# Substitutions in a nanobody against ribosomal protein uL18

The surface covered by this nanobody runs across several β-strands of bacterial uL18, a protein of the large ribosomal subunit, and takes in the adjoining loops and the end of a helix.

Target: MKRLIAQAKRRQKRKLRIRSVVKGTAEQPRLSVFKSNKHFSAQAIDDLKGVTLASISDLEKELKITSTNVEGVKALGKELGKRLKEKNIMNVVFDRNGFVYHGVIKSFADAVREAGIKF

Starting nanobody: QVQLVESGGGLVQPGGSLRLSCAASGFTLSNYDVAWFRQAPGKEREGVSWLWGINGGTTYVDSVKDRFTISRHNANNTVYLQMNMLKPEDTAIYYCAARRIYPGPGTNGGYQYWGQGTQVTVSS

Co-folded model of the target and the binder:
Amino acid sequence: MKRLIAQAKRRQKRKLRIRSVVKGTAEQPRLSVFKSNKHFSAQAIDDLKGVTLASISDLEKELKITSTNVEGVKALGKELGKRLKEKNIMNVVFDRNGFVYHGVIKSFADAVREAGIKF
Amino acid sequence: QVQLVESGGGLVQPGGSLRLSCAASGFTLSNYDVAWFRQAPGKEREGVSWLWGINGGTTYVDSVKDRFTISRHNANNTVYLQMNMLKPEDTAIYYCAARRIYPGPGTNGGYQYWGQGTQVTVSS
């Protein structure tokens, strides 16, 4: 009976460690989204330096976003894509931040891709 | 009023372990993304580990994977960095930093709150 149980226990402890999936750099920042019932925002992050290279929020009055539905987040995605290109950022790693890749999250991501950003 | 305080640094021999603490006051860390950064002499500050506030996920740079573990204890509003198998190249000032889960109108992104730093020295 002896000690394959110890090996299995060590392996299980290792599996319980959550691994990093995504980290951003200046060349390929992490595009992180956040959504609440009323608001939508996103940031392109250089995680190594701890800086946000570009961001977008529905609260920016110049964008005239009245609702964070599919159409509203498409507008946010288009503008973020423009901001990224202005900083010579053409590639990101998408981080849905635990949100399901559906509905407004997918619509936002599609709009960022349509603006010419690869991920 | 909002404050992060690091502790737990010190001198340790190669292969040793340290646990850093980041205690927050003036806000609740569970509503924030929290990260550890380090700055070695003559180098730029770099991120080493992240704890994401929404889903509890963790991210590590490759150089510390499987040696460092970030965790949160909500009861005492503290984030820890367990550092095992320490190497001389881990010598640095370690900083705790936090940012809101989603930015409000007054935030510019990035990390808004930083501790004062705690020195970690790994030397034979």

Numbering is sequential along each chain and follows no antibody convention. All structures and binding changes here came from a prediction model's assessment of each interface, and none was measured. A script chose the substitutions, making each mutant from the best design so far, the incumbent. The starting nanobody could not be placed on the target with confidence.

## G56D+I101L

Against the target, G56D+I101L made for an essentially unchanged predicted binder. Neither an acid in CDR2 nor a rearranged aliphatic side chain in CDR3 brought a reliable pose, so there were no contacts to interpret. The starting design stayed.

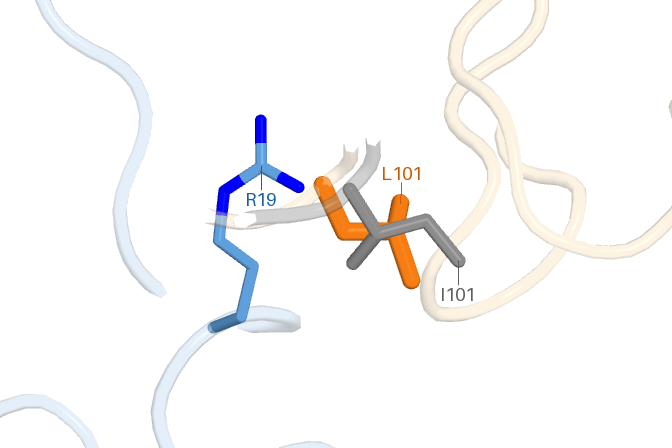
I101L near target R19, with the old binder laid onto the new pose, the old side chain gray, the new one orange and target residues blue. In every panel, a dashed line is a polar contact in that particular model; the discussion ignores those that don't recur across predictions.

## R99Q+P103W

R99Q+P103W made the binder far superior to the incumbent in predicted binding. A defined pose appeared, with W103 of CDR3 lying across target strand residues S32, V33, F34, A42 and Q43 and hydrogen bonding to S41. Q99 only grazed target R30, I45 and D47. The indole offered a broad packing face, while removing arginine may have relieved repulsion from target R30. Their shares could not be separated, and both were carried forward.

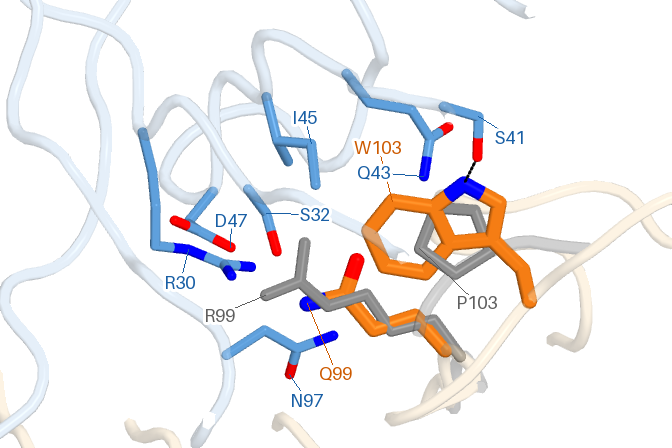
R99Q+P103W with target R30, S32, S41, Q43 and D47, the old binder laid onto the new pose.

## W52L+I101L

For W52L+I101L, the modelled interface bound worse. In CDR2, W52 had rested against target V21, K23 and D47, whereas leucine reached V21 and R30. L101 lost the backbone hydrogen bond that I101 made to target N97. New contacts, including a salt bridge from binder D33 to target R30, evidently did not compensate.

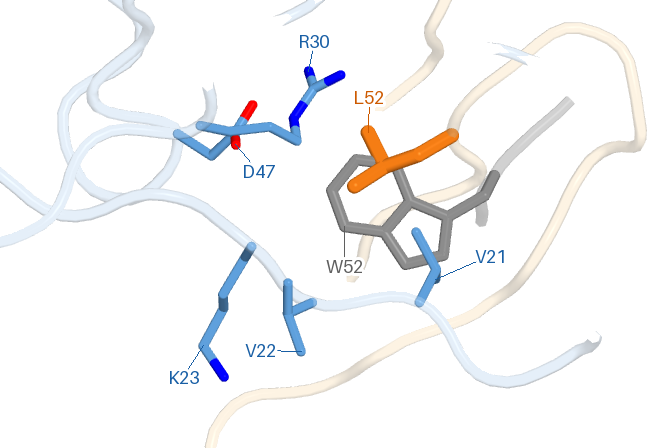
W52L with target V21, K23, R30 and D47.

## W103T+G109V

W103T+G109V, set against the incumbent, was predicted to be a roughly equivalent binder. T103 gave up much of the indole's footprint but held target S41 through both side chain and backbone. V109 settled against target T52, to which the binder's G110 backbone also bonded. These gains may have offset the lost packing, but the incumbent stayed.

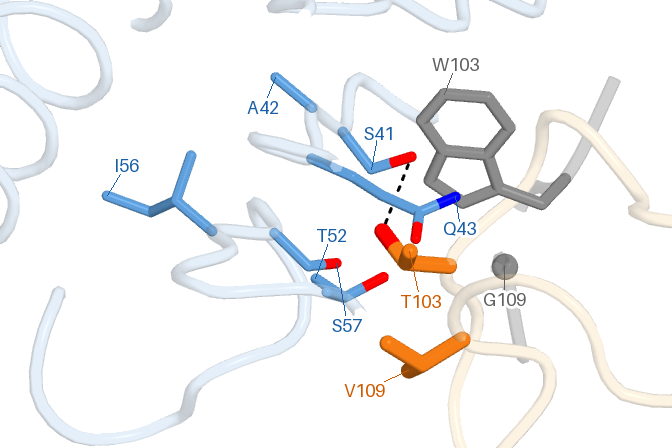
W103T+G109V with target S41, Q43 and T52, the old binder laid onto the new pose.

## W52L+Y102L

The interaction made by W52L+Y102L lost a great deal of predicted strength. Neither leucine kept a steady hold on the target, whereas W52 had covered target V21, K23 and D47, and Y102 of CDR3 had met target R11, F34 and F99. Leucine probably lacked the reach and flat face of the rings it replaced.

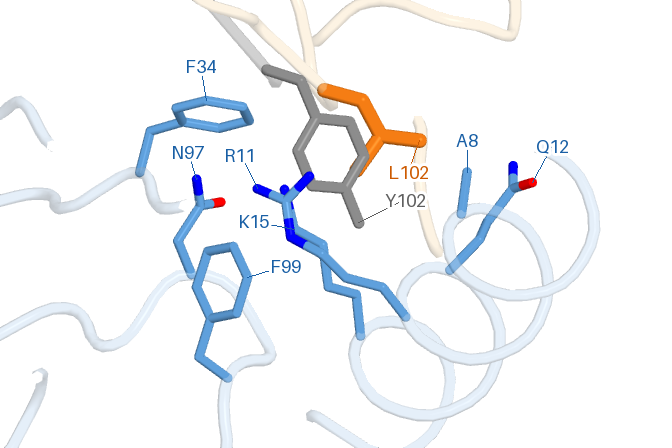
Y102L with target R11, F34 and F99.

## Y102G+Y111S

Y102G+Y111S made for a much worse predicted binder. The pose became uncertain once two CDR3 rings were gone: Y102 from beside target F34, and Y111, which had lain against target D47 and G50 and hydrogen bonded to D47. Glycine and serine were presumably too small to stand in for them.

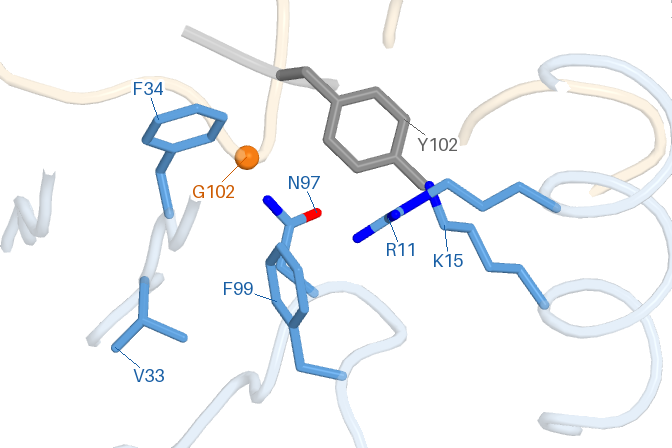
Y102G with target R11, F34 and F99, the mutant laid onto the earlier pose.

## Q99K+I101T

In predicted binding, Q99K+I101T was far inferior to the incumbent. No dependable pose remained. Lysine restored a positive charge near target R30, which may have been unfavorable, while threonine put a smaller, polar side chain on the residue whose backbone had bonded to target N97. Either could have been responsible.

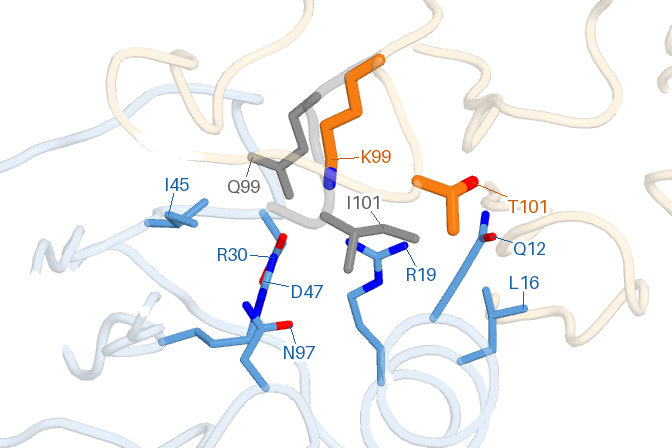
Q99K+I101T with target R30, I45, D47 and N97.

## G56A+Y111F

For G56A+Y111F, the computed interface bound much worse. Without the tyrosine hydroxyl, F111 lost the hydrogen bond to target D47 and only skimmed D47 and G50. A56 brushed target R19 and V21, where glycine had made no steady contact. The missing hydroxyl was the likelier cause, though it was not tested alone.

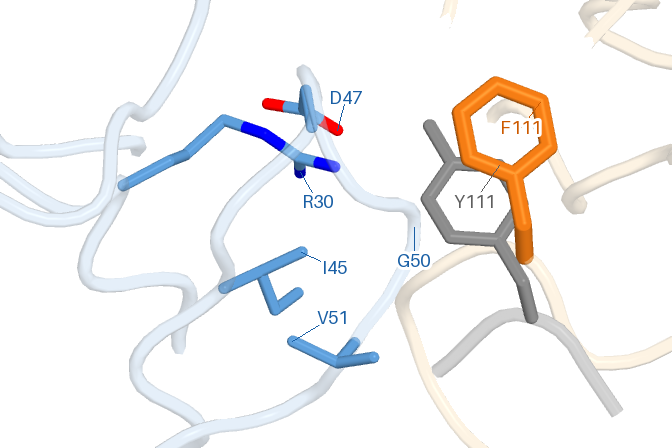
Y111F with target I45, D47 and G50.

## Y102R+T107Q

Y102R+T107Q was predicted to be a stronger binder than the incumbent. R102 stayed against target F34 but gave up the tyrosine's contacts with target R11 and F99. Position 107 in CDR3 had no steady partner before or after. Arginine's flat, charged tip can suit an aromatic ring, but the contacts did not really explain the gain. Both substitutions were kept.

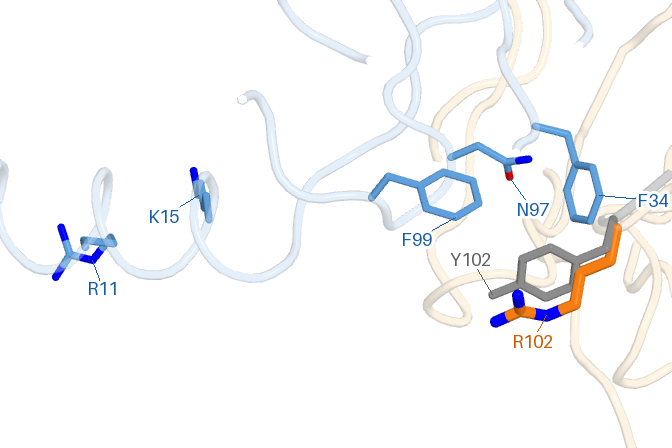
Y102R with target R11, F34 and F99.

## W50Q+I101H

The interaction made by W50Q+I101H lost much of its predicted strength. The binder could no longer be placed reliably. W50 of CDR2 had spanned target K23, D47 and L48, a surface glutamine would probably cover poorly, and histidine may also have disturbed the backbone bond from position 101 to target N97.

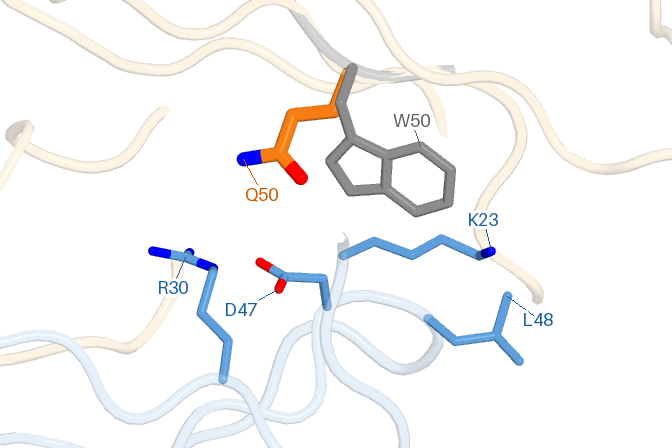
W50Q with target K23, D47 and L48, the mutant laid onto the earlier pose.

## T59R+R102L

T59R+R102L made for a far worse predicted binder, with no trustworthy pose. T59 of CDR2 had hydrogen bonded to the backbone of target V21 and leaned on target K23, so arginine probably brought unwelcome bulk and charge beside that lysine. Leucine also replaced the arginine that had lain against target F34.

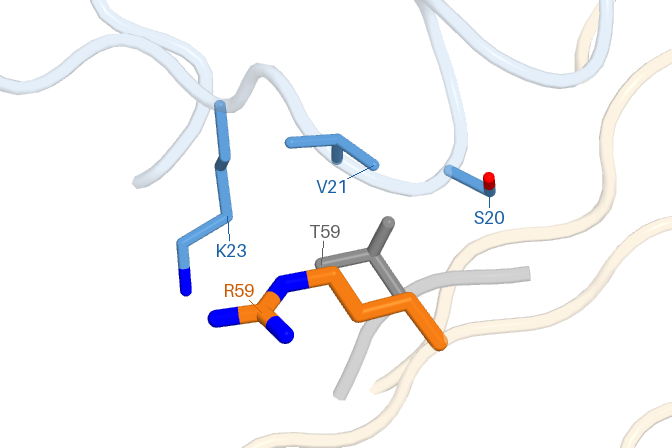
T59R with target S20, V21 and K23.

## R102S+G106L

R102S+G106L left the binder inferior to the incumbent in modelled binding. Serine scarcely reached target F34, and L106 in CDR3 found no steady partner where glycine had grazed target L59. Binder W103 also lost target V33 and its hydrogen bond to S41, suggesting that changes nearby had unseated the indole.

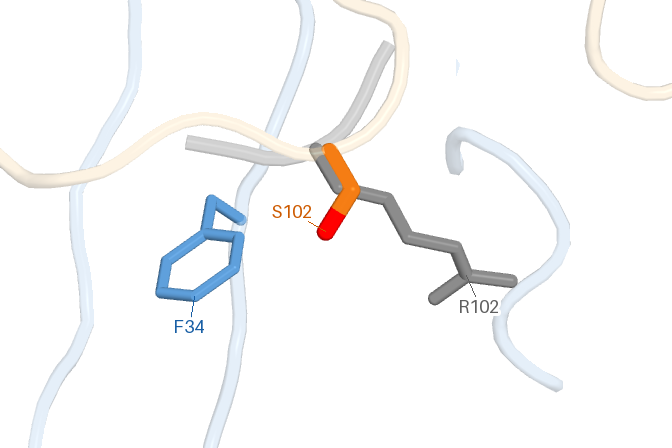
R102S with target F34.

## N31D+G106P

For N31D+G106P, the predicted interface bound better. P106 nestled against target strand residues S41, Q43, S55 and S57, and the binder's G104 backbone gained a hydrogen bond to S41, although G110 lost its own to Q43. Proline plausibly both filled this patch and stiffened CDR3. Position 31 in CDR1 made no steady contact either way, though an indirect effect of its charge remained possible. This mutant became the incumbent.

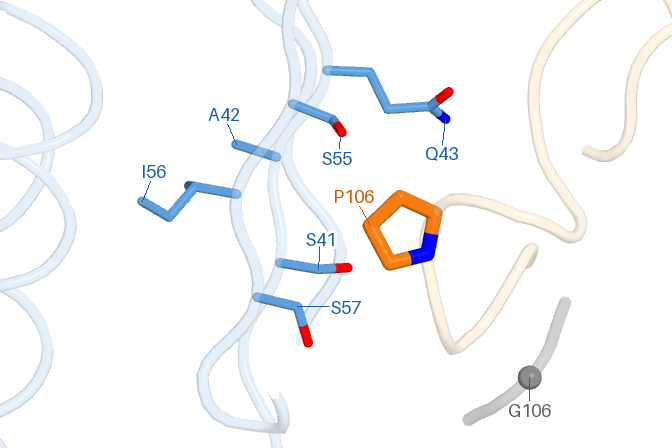
G106P with target S41, Q43, S55 and S57, the old binder laid onto the new pose.

## G104Y+G109Y

G104Y+G109Y was computed to be about equivalent to the incumbent as a binder. Y109 lay against target Q43 and S55 and bonded to the backbone of I56. However, Y104 lost glycine's backbone bond to target S41, and binder P106 came away from S41, Q43 and S55. This looked like one ring replacing another on the same patch, and neither tyrosine was kept.

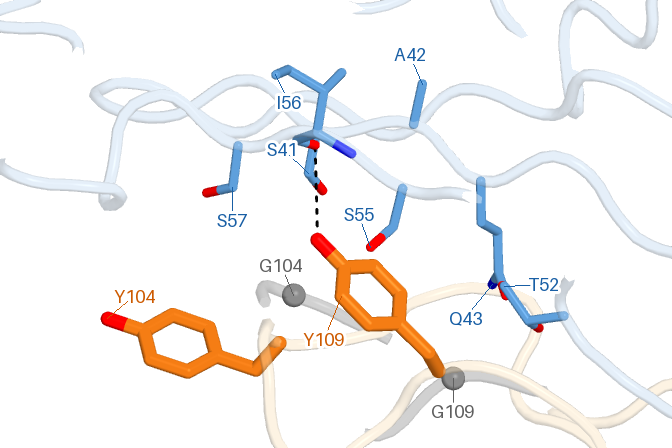
G104Y+G109Y with target S41, Q43, S55 and I56.

## P106A+G110N

The interaction made by P106A+G110N weakened greatly in the prediction. Alanine retained only a glancing contact with target S55. N110 reached target I45, G50 and V51, where glycine had merely brushed Q43 and T52, but binder W103 lost target V33, F34 and its bond to S41. Losing the proline ring, adding bulk at 110, or both may have shifted the loop.

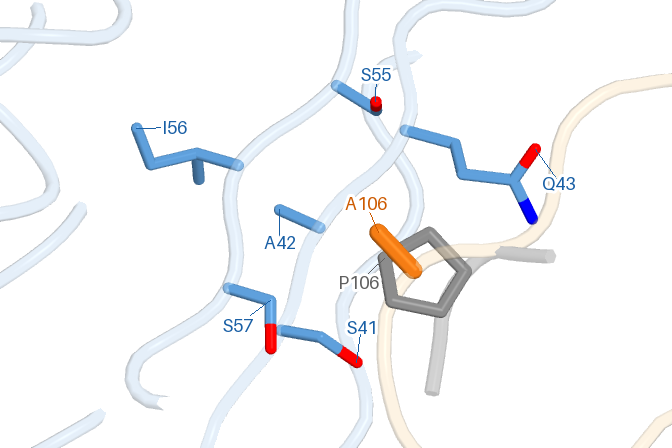
P106A with target S41, Q43, S55 and S57.

## R102M+G110Y

R102M+G110Y made for a much poorer predicted binder. Y110 met target Q43, I45 and V51 and paired its backbone with G50, but the pose moved. M102 hardly touched target F34, binder I101 lost its bond to target N97, and W103 left target S32 and V33. As with asparagine, a side chain at 110 may have bought local contacts at the expense of the rest of CDR3.

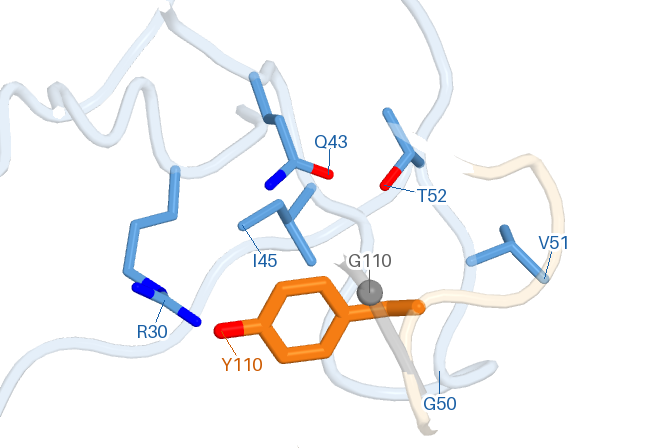
G110Y with target Q43, I45, G50 and V51.

## P105T+P106K

P105T+P106K was inferior to the incumbent in predicted binding. K106 kept none of proline's contacts with target S41, Q43, S55 and S57, and T105 added only a light touch on target L59. Removing consecutive prolines probably loosened the loop as well, and the incumbent stayed.

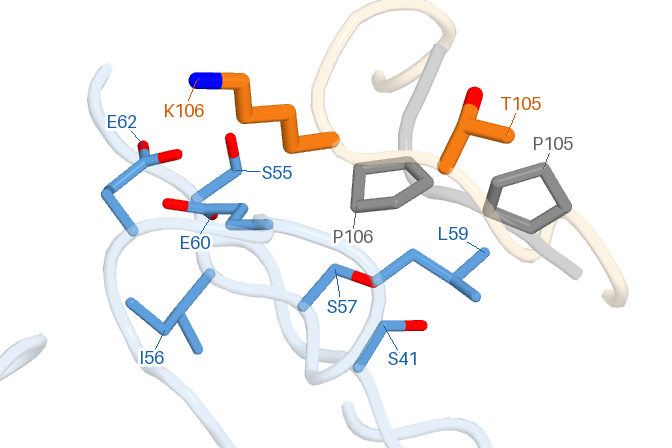
P105T+P106K with target S41, S55, S57 and L59.

## The resulting design

The best design was the N31D+G106P mutant, which also carried R99Q+P103W and Y102R+T107Q. It had a confidently modelled interface and was predicted to bind far better than the start.

Final nanobody: QVQLVESGGGLVQPGGSLRLSCAASGFTLSDYDVAWFRQAPGKEREGVSWLWGINGGTTYVDSVKDRFTISRHNANNTVYLQMNMLKPEDTAIYYCAAQRIRWGPPQNGGYQYWGQGTQVTVSS

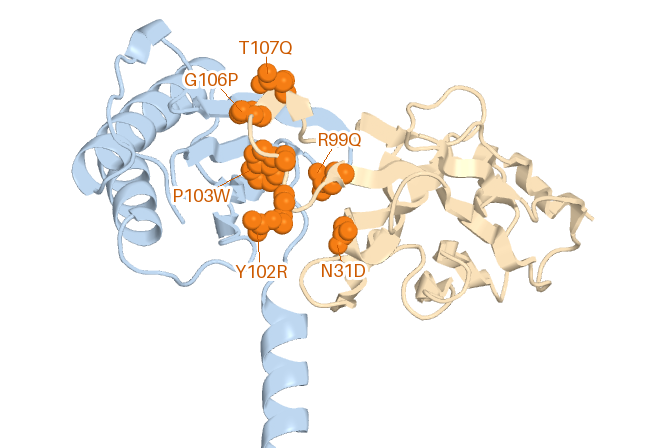
The final complex, with the target pale blue, the binder pale orange and side chains that differ from the start as orange spheres.

## What this target wants

On the target's strands, the predictions favored a well-seated CDR3: tryptophan at 103 over target S32, V33 and F34, hydrogen bonds to target S41, and proline at 106 beside target Q43, S55 and S57. Threonine at 103 held level when paired with valine at 109, so the indole was not the only option. Position 102 did best with arginine or tyrosine against target F34, and every mutant with leucine, methionine, serine or glycine there fared worse.

Along the target's loops, they favored keeping the binder's broad aromatics, W50 and W52, over target V21, K23, D47 and L48, the small T59 beside target K23, the Y111 hydroxyl on target D47, and I101 with its backbone bonded to target N97. In the final model the framework contributed too, with binder F37 against target K49 and G50, and E44 and E46 forming salt bridges to K49, though none of these was varied.

The predictions argued against shrinking the aromatics at 50, 52 and 111, placing positive charge at 59 or 99, and replacing glycine at 110, whereas 109 tolerated bulk. Because substitutions always came in pairs, these preferences remain inferences. New contacts repeatedly failed to improve predicted binding when established ones were lost.